Interviewer: What surface of the target does the binder cover?

Designer: A mostly helical patch, with neighbouring loops, on antibiotic biosynthesis monooxygenase from Zymomonas. All structures and binding outcomes here are computed, not measured.

Interviewer: The target sequence is: MPNKKEYKTVVAVIHALPQYDDEVEKGLSDLAIQVRAEPGNVTFMPYRNVSESHSYIVYEIYQNETAFLQHVNAHYTRAFNKMLETAAKGGKSQVLEVSDIL

The binder is an antibody Fv, numbered sequentially along each chain, and starts as: VH: EVQLVQSGAEVKKPGASVKVSCKASGYTFDDDFVHWVRQAPGQGLEWIGGIIAEYRSRIYRRKFQGRVTMTADTSTSTVYMELSSLRSEDTAVYYCARLDNLDEDYWGQGTLVTVSS VL: DVQVTQSPSSLSASVGDRVTITCRSSQSLNPSIPIGVFSWYLHKPGKAPQLLIYEISKRASGVPDRFSGSGSGTDFTLTISSLQPEDFATYYCMQDYLAMFTFGQGTKVEIK

In silico complex, binder last:
Amino acid sequence: MPNKKEYKTVVAVIHALPQYDDEVEKGLSDLAIQVRAEPGNVTFMPYRNVSESHSYIVYEIYQNETAFLQHVNAHYTRAFNKMLETAAKGGKSQVLEVSDIL
Amino acid sequence: EVQLVQSGAEVKKPGASVKVSCKASGYTFDDDFVHWVRQAPGQGLEWIGGIIAEYRSRIYRRKFQGRVTMTADTSTSTVYMELSSLRSEDTAVYYCARLDNLDEDYWGQGTLVTVSS
Amino acid sequence: DVQVTQSPSSLSASVGDRVTITCRSSQSLNPSIPIGVFSWYLHKPGKAPQLLIYEISKRASGVPDRFSGSGSGTDFTLTISSLQPEDFATYYCMQDYLAMFTFGQGTKVEIK
Repeated sequence: MPNKKEYKTVVAVIHALPQYDDEVEKGLSDLAIQVRAEPGNVTFMPYRNVSESHSYIVYEIYQNETAFLQHVNAHYTRAFNKMLETAAKGGKSQVLEVSDIL
Repeated sequence: EVQLVQSGAEVKKPGASVKVSCKASGYTFDDDFVHWVRQAPGQGLEWIGGIIAEYRSRIYRRKFQGRVTMTADTSTSTVYMELSSLRSEDTAVYYCARLDNLDEDYWGQGTLVTVSS
Repeated sequence: DVQVTQSPSSLSASVGDRVTITCRSSQSLNPSIPIGVFSWYLHKPGKAPQLLIYEISKRASGVPDRFSGSGSGTDFTLTISSLQPEDFATYYCMQDYLAMFTFGQGTKVEIK
């Protein structure tokens, strides 16, 4: 992989409200299907945090900034984020851009 | 309440550049897209590109790649579209628009750009 | 690269008529590639475009029940069940595929 510097890597954290936990989990499963079909998506891995109820972590890698921008603007991403306005603490995911340390 | 207010009409000669501004009010810039769409006389709507102001990340229609530059000033909640090497076929009304709300859009009032010798 | 063909380019109708406008996407070659969603816009001279339908069939906020959208694959339809005086305008479909937007050529709906 000769161009690691171009990769856009993010970690998203979602704290679902208890009454919406099933909706958030189902939404992440459906979203993963769509995101993994994007030409520019390298990885999209949703996880449940086993140490904290209703907590989800999503590890995402895109080929470059443009691929990430296409993901952010995709209709299914916008629909999921609109659902989070009601279903998540703070009304959104917390997104961290990260880089590898190795 | 969200409003998008654009800069005024411009008259330019072929070969010049034009920079149109779009000032947002009623919200703070974040990870929302601002798109640019134009309509030439007697023609339909044409998408030019978009920018996410917070990240200054841009996507342009291939036709405009190399001639268009979109920028943002988050301190004034303003985005800009600059089109260079103007031709007569670039004469159009240029709109900025926020299309991130699935069930509703916000559009600027439009800016007429006229390219004539 | 995606082409969107809209028909008809114009039509004449009377108040109360049912109007149907269609769009076809040229995207067809690989069924594994996601096809984006379609939206429909109304546009009058001197005004900004107005969103009518998003995600193929969902009415935008404040849009009357007489507007409906349908379609699948590459073929999409806007229907106005009973045309009103304020509906004489130019209509555009738009395909949204991964932040790449493509408008149809437009359909001008004129009073007969």

Each trial alters the template, the best design so far. What about heavy-chain F to V at position 33 with light-chain D to Q at position 96?

Designer: Heavy-chain F33 rests against target N73, and light-chain D96 forms a salt bridge with target R78. Predicted affinity is lower, and no reliable pose emerges. Losing either the ring or the charge could be responsible.

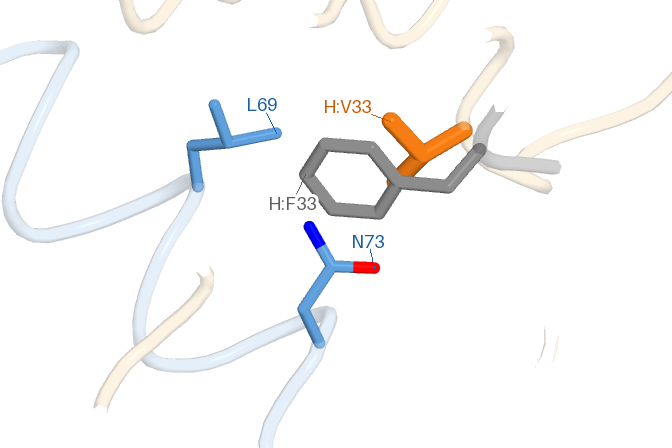
Heavy-chain F to V at position 33, with the old side chain gray, the new one orange, and target L69 and N73 blue. Only one of the repeated predictions is pictured each time, with dashes for its possible hydrogen bonds; the text goes by what most predictions agree on, which may be fewer bonds.

Interviewer: And heavy-chain D to A at position 100 with light-chain L to H at position 98?

Designer: Heavy-chain D100 grazes target R78, while light-chain L98 lies against target E38 and Q70. The pair lowers predicted affinity. The binder's placement is uncertain, and the mutations' effects cannot be separated.

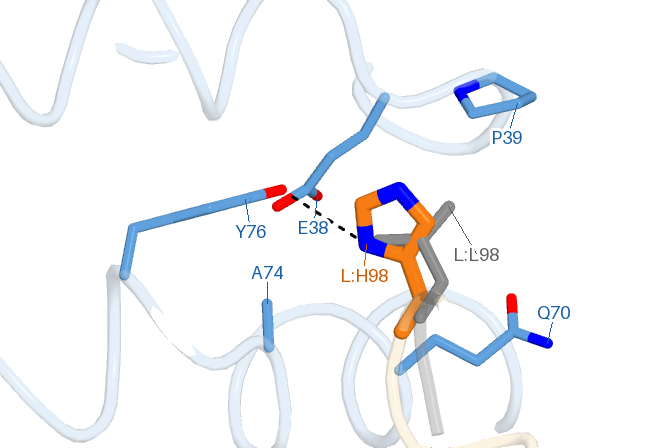
Light-chain L to H at position 98, with target E38 and Q70.

Interviewer: What does heavy-chain S to R at position 57 do?

Designer: This CDR-H2 serine hydrogen-bonds to target E65 and touches target L69. Predicted affinity is about the same, so serine stays. Arginine reaches both residues and forms a salt bridge with E65, perhaps offset by the cost of immobilizing a long side chain.

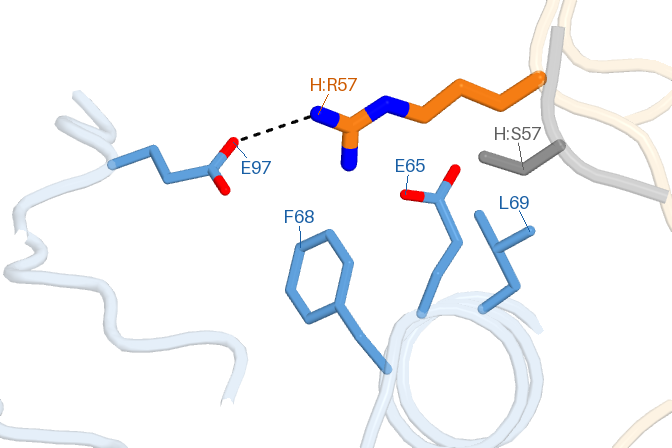
Heavy-chain S to R at position 57, with target E65 and L69.

Interviewer: How about light-chain D to T at position 96?

Designer: That CDR-L3 aspartate pairs with target R78. With threonine, predicted affinity is lower and the pose is unresolved. A neutral side chain cannot keep the salt bridge, which suggests the charge matters and fits the earlier glutamine variant.

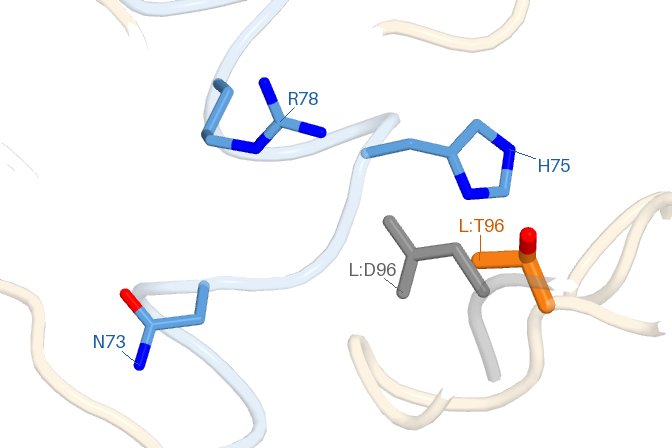
Light-chain D to T at position 96, with target N73, H75 and R78.

Interviewer: And light-chain L to P at position 98?

Designer: The leucine, also in CDR-L3, contacts target E38 and Q70. Proline gives lower predicted affinity and no dependable structure. Its ring restricts the backbone and may distort the loop.

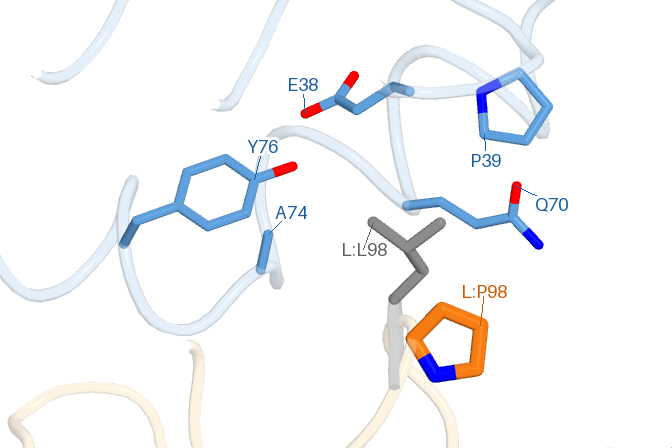
Light-chain L to P at position 98, with target E38, P39 and Q70.

Interviewer: Suppose the light chain takes V to L at position 37 and L to H at position 98?

Designer: The valine, in CDR-L1, meets target H75, and the leucine meets target E38 and Q70. Predicted affinity comes out lower, without a trustworthy pose. Both histidine variants include another mutation, so histidine cannot take the blame alone.

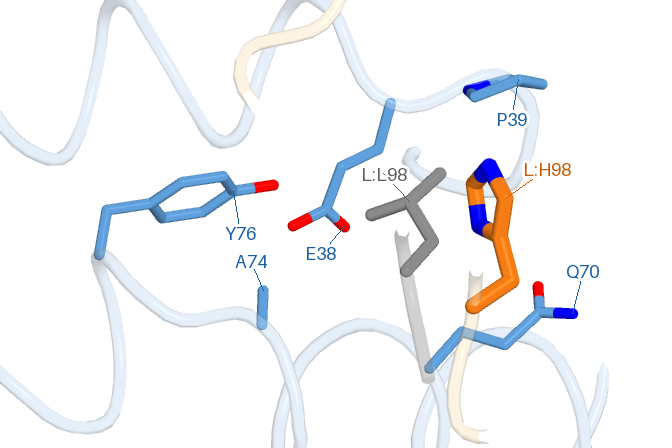
Light-chain L to H at position 98, with target E38, Q70 and Y76.

Interviewer: What about heavy-chain D to E at position 100 and N to G at position 101?

Designer: Both sit in CDR-H3, where the aspartate brushes target R78 and the asparagine has no lasting target contact. Predicted affinity is lower, and the binding geometry is unclear. A longer acid or a looser backbone might unsettle the loop.

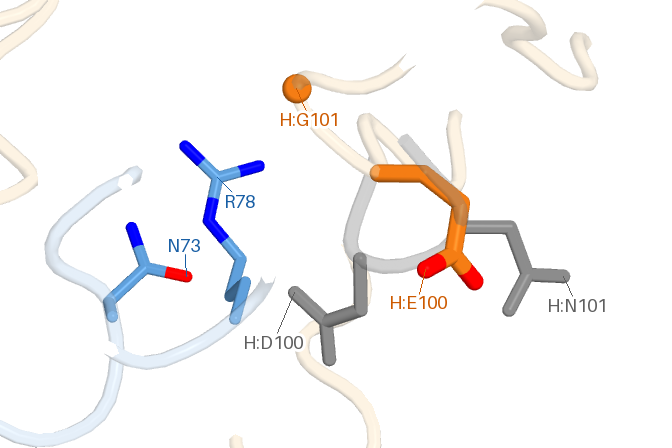
Heavy-chain D to E at position 100 and N to G at position 101, with target N73 and R78.

Interviewer: And heavy-chain E to T at position 104?

Designer: This CDR-H3 glutamate makes no consistent contact with the target. Predicted affinity hardly moves, and the template stands. Threonine makes none either, which probably explains the indifference.

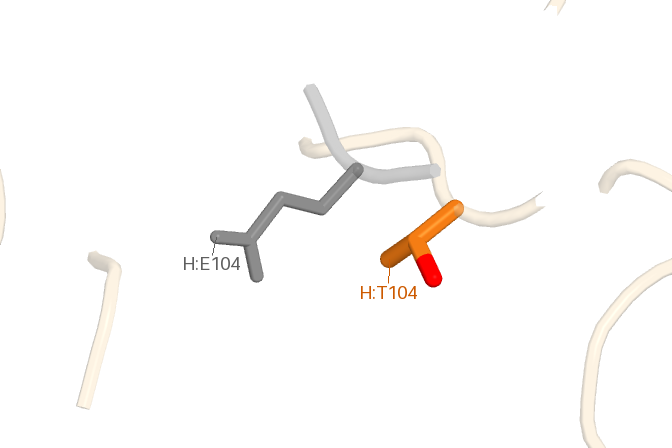
Heavy-chain E to T at position 104, with no target residue close enough to draw.

Interviewer: How does light-chain L to Y at position 98 fare?

Designer: It replaces the leucine lying against target E38 and Q70, and predicted affinity is lower. No pose is convincing, so a poor fit for the larger ring is only a possibility.

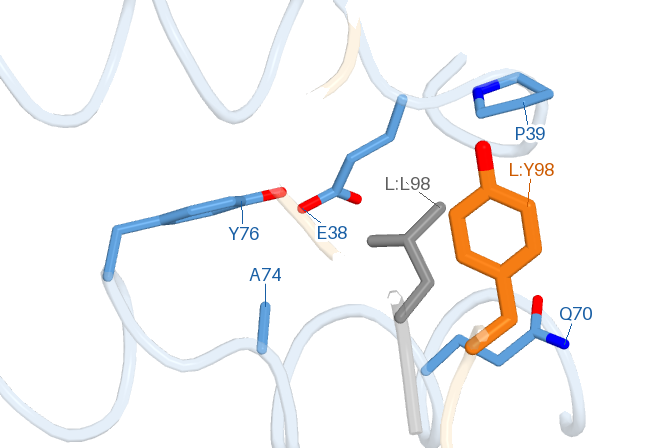
Light-chain L to Y at position 98, with target E38, P39 and Q70.

Interviewer: And light-chain L to Q at position 98?

Designer: Again the leucine starts beside target E38 and Q70. Glutamine lowers predicted affinity and leaves the placement in doubt. In this template, a flexible amide may not make up for leucine's packing.

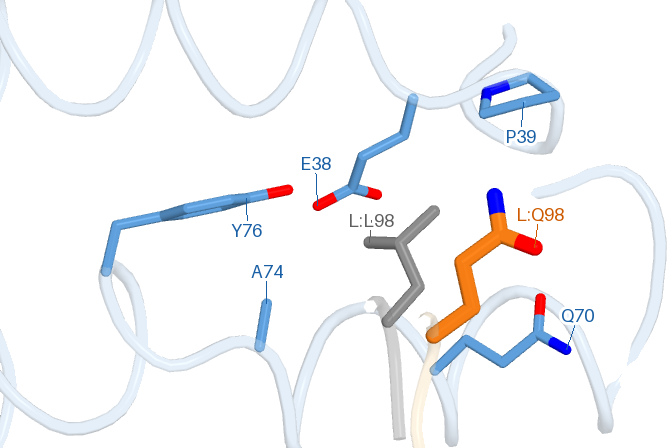
Light-chain L to Q at position 98, with target E38 and Q70.

Interviewer: What happens with light-chain Y to F at position 97?

Designer: The tyrosine, in CDR-L3, only skims target P39. Predicted affinity is essentially unchanged. Phenylalanine holds no stable target contact, and the hydroxyl seems dispensable. The starting design remains the template.

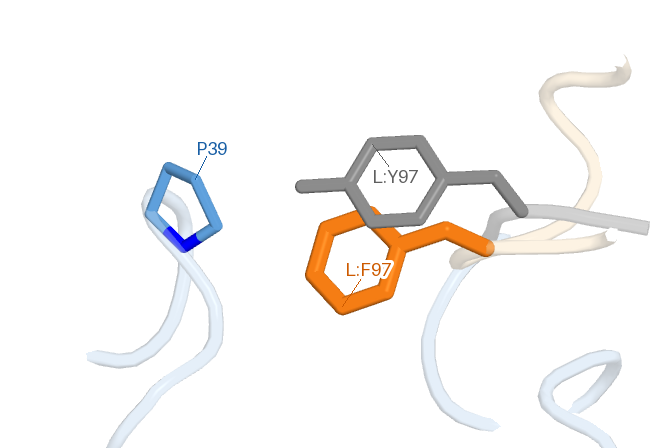
Light-chain Y to F at position 97, with target P39.

Interviewer: And heavy-chain D to Y at position 32?

Designer: This CDR-H1 aspartate has no regular partner on the target. Predicted affinity is much higher, and the variant becomes the template. Tyrosine hydrogen-bonds to target E85, plausibly because it offers reach and a donor where aspartate offers a like charge. Contacts also appear elsewhere: heavy-chain D31 forms a salt bridge with target K92, heavy-chain Y55 meets target V72, and light-chain I35 meets target A37. The whole binder may sit more snugly.

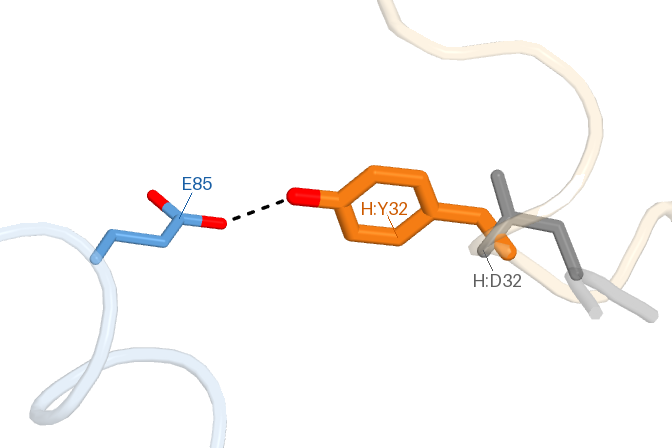
Heavy-chain D to Y at position 32, with target E85.

Interviewer: How about light-chain A to G at position 99?

Designer: The alanine, in CDR-L3, rests on target N73. Glycine gives higher predicted affinity and is carried forward. Its backbone hydrogen-bonds to that asparagine, so removing the methyl group may let the main chain approach or turn toward the amide.

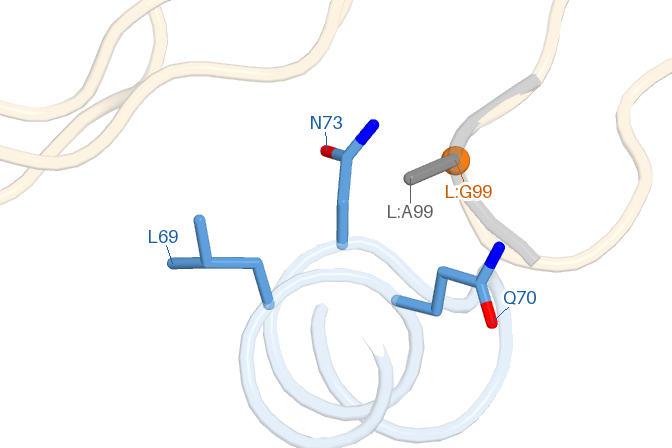
Light-chain A to G at position 99, with target L69, Q70 and N73.

Interviewer: What about light-chain V to Y at position 37 with G to Y at position 99?

Designer: The valine touches target H75, and the glycine has that backbone bond to target N73. Predicted affinity is much lower, with no credible pose. The bulky rings may crowd a close fit, though neither mutation is tested alone.

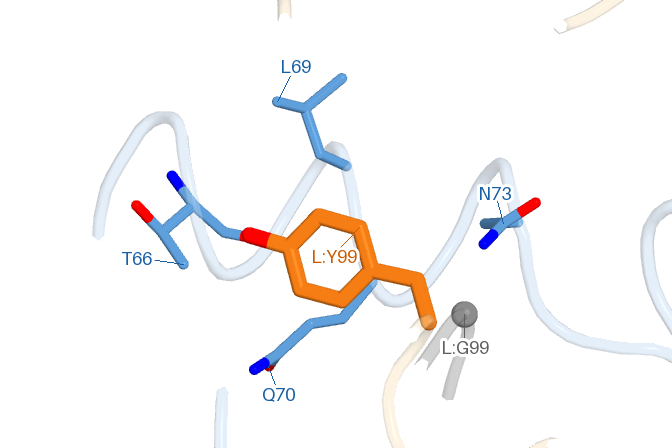
Light-chain G to Y at position 99, with target Q70 and N73.

Interviewer: And light-chain N to D at position 30?

Designer: This CDR-L1 asparagine does not steadily engage the target. Predicted affinity stays roughly level, so the template is kept. Aspartate finds no partner either, and its charge seems to matter little.

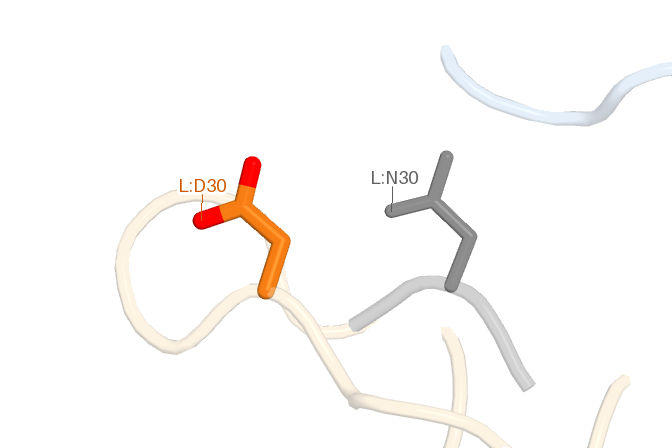
Light-chain N to D at position 30, with the old binder laid onto the new pose and no target residue close enough to draw.

Interviewer: What does heavy-chain S to G at position 57 do?

Designer: The serine hydrogen-bonds to target E65 and leans on target L69. Predicted affinity is far higher, and glycine joins the template. Yet it merely grazes L69, while heavy-chain Y55 loses its packing against target L69 and light-chain L98 against target Q70. The contacts do not explain the gain. Glycine might allow a loop shape that neither serine nor arginine adopts easily.

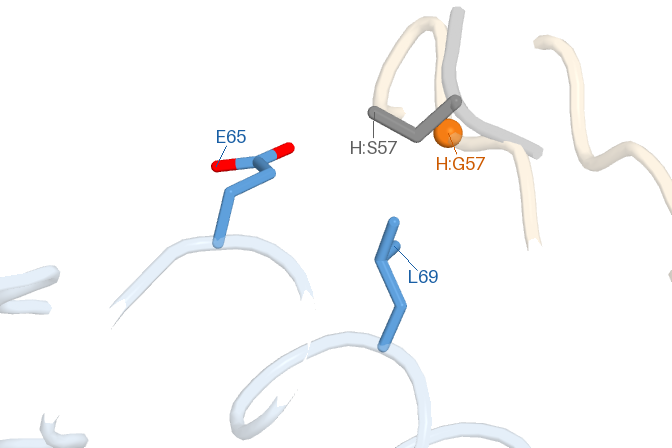
Heavy-chain S to G at position 57, with target E65 and L69.

Interviewer: And heavy-chain R to A at position 58 with light-chain L to D at position 98?

Designer: The arginine, in CDR-H2, lightly touches target L69, and the leucine now lies against target E38 and P39. Together the mutations give higher predicted affinity, and both are kept. Alanine still just brushes L69. Light-chain D98 hydrogen-bonds to target Q70 through backbone and side chain, despite the like charge of nearby target E38. Heavy-chain I59 also trades target Q70 for N73.

The new bonds may outweigh the repulsion. However, the earlier replacements of this leucine use a different template, and the alanine could contribute, so aspartate cannot claim the credit.

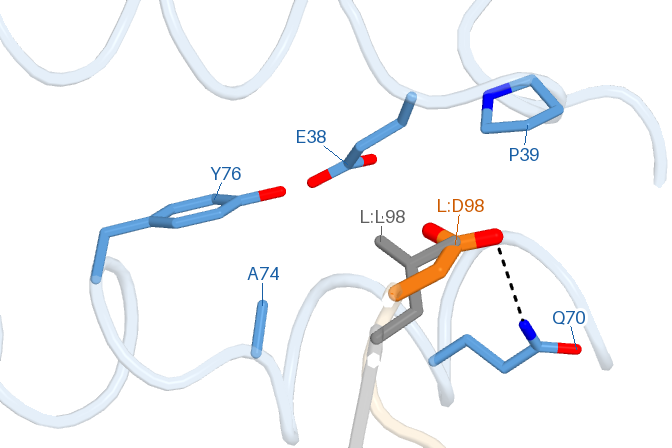
Light-chain L to D at position 98, with target E38, P39 and Q70.

Interviewer: How about heavy-chain I to H at position 59 with light-chain D to Y at position 98?

Designer: The isoleucine, in CDR-H2, sits against target L69 and N73, and the aspartate bonds to target Q70 near E38. Predicted affinity is lower. Histidine contacts target L69 and Q70, while tyrosine spreads over target A37, E38, P39 and Y76.

Elsewhere, heavy-chain L102 gains packing and light-chain E55 a hydrogen bond with target H75, and light-chain I33 meets target Q34. But light-chain P34 loses its backbone bond to target Q34, and light-chain I35 leaves target A37. The added contacts apparently fail to repay the lost ones, and either mutation could be responsible.

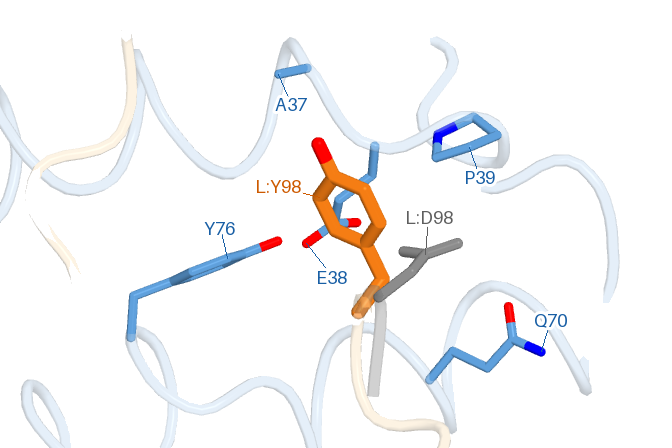
Light-chain D to Y at position 98, with target A37, E38, P39, Q70 and Y76.

Interviewer: Which design is best overall?

Designer: The one with heavy-chain Y32, G57 and A58 and light-chain D98 and G99. Its predicted affinity is far higher than the starting design's, and its interface is modelled with confidence. The sequence is: VH: EVQLVQSGAEVKKPGASVKVSCKASGYTFDDYFVHWVRQAPGQGLEWIGGIIAEYRGAIYRRKFQGRVTMTADTSTSTVYMELSSLRSEDTAVYYCARLDNLDEDYWGQGTLVTVSS VL: DVQVTQSPSSLSASVGDRVTITCRSSQSLNPSIPIGVFSWYLHKPGKAPQLLIYEISKRASGVPDRFSGSGSGTDFTLTISSLQPEDFATYYCMQDYDGMFTFGQGTKVEIK

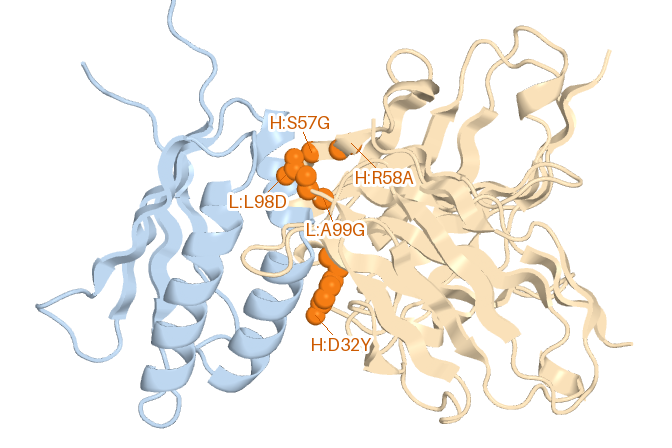
The whole final complex, with the target pale blue, the binder pale orange, and side chains that differ from the start as orange spheres.

Interviewer: So what does this target want from a binder?

Designer: The predictions favor hydrophobic packing along its helical surface: heavy-chain F33 and I59 around target L69 and N73, heavy-chain Y55 on target F68, V72 and V95, and heavy-chain L102 against target R78, A79 and K82. Light-chain I35 covers target A37, E38 and Y76, and light-chain V37 meets target H75.

They also favor matched polar partners: acids at light-chain 96 and heavy-chain 31 for target R78 and K92, respectively, and tyrosine at heavy-chain 32 for target E85. Target N73 takes hydrogen bonds from heavy-chain H35 and the backbone of light-chain G99. Glycine is preferred at heavy-chain 57 too, and aspartate at light-chain 98 suits target Q70, at least alongside heavy-chain A58.

They disfavor neutralizing light-chain 96, placing proline, glutamine or tyrosine at light-chain 98, and putting large rings at light-chain 37 and 99 together.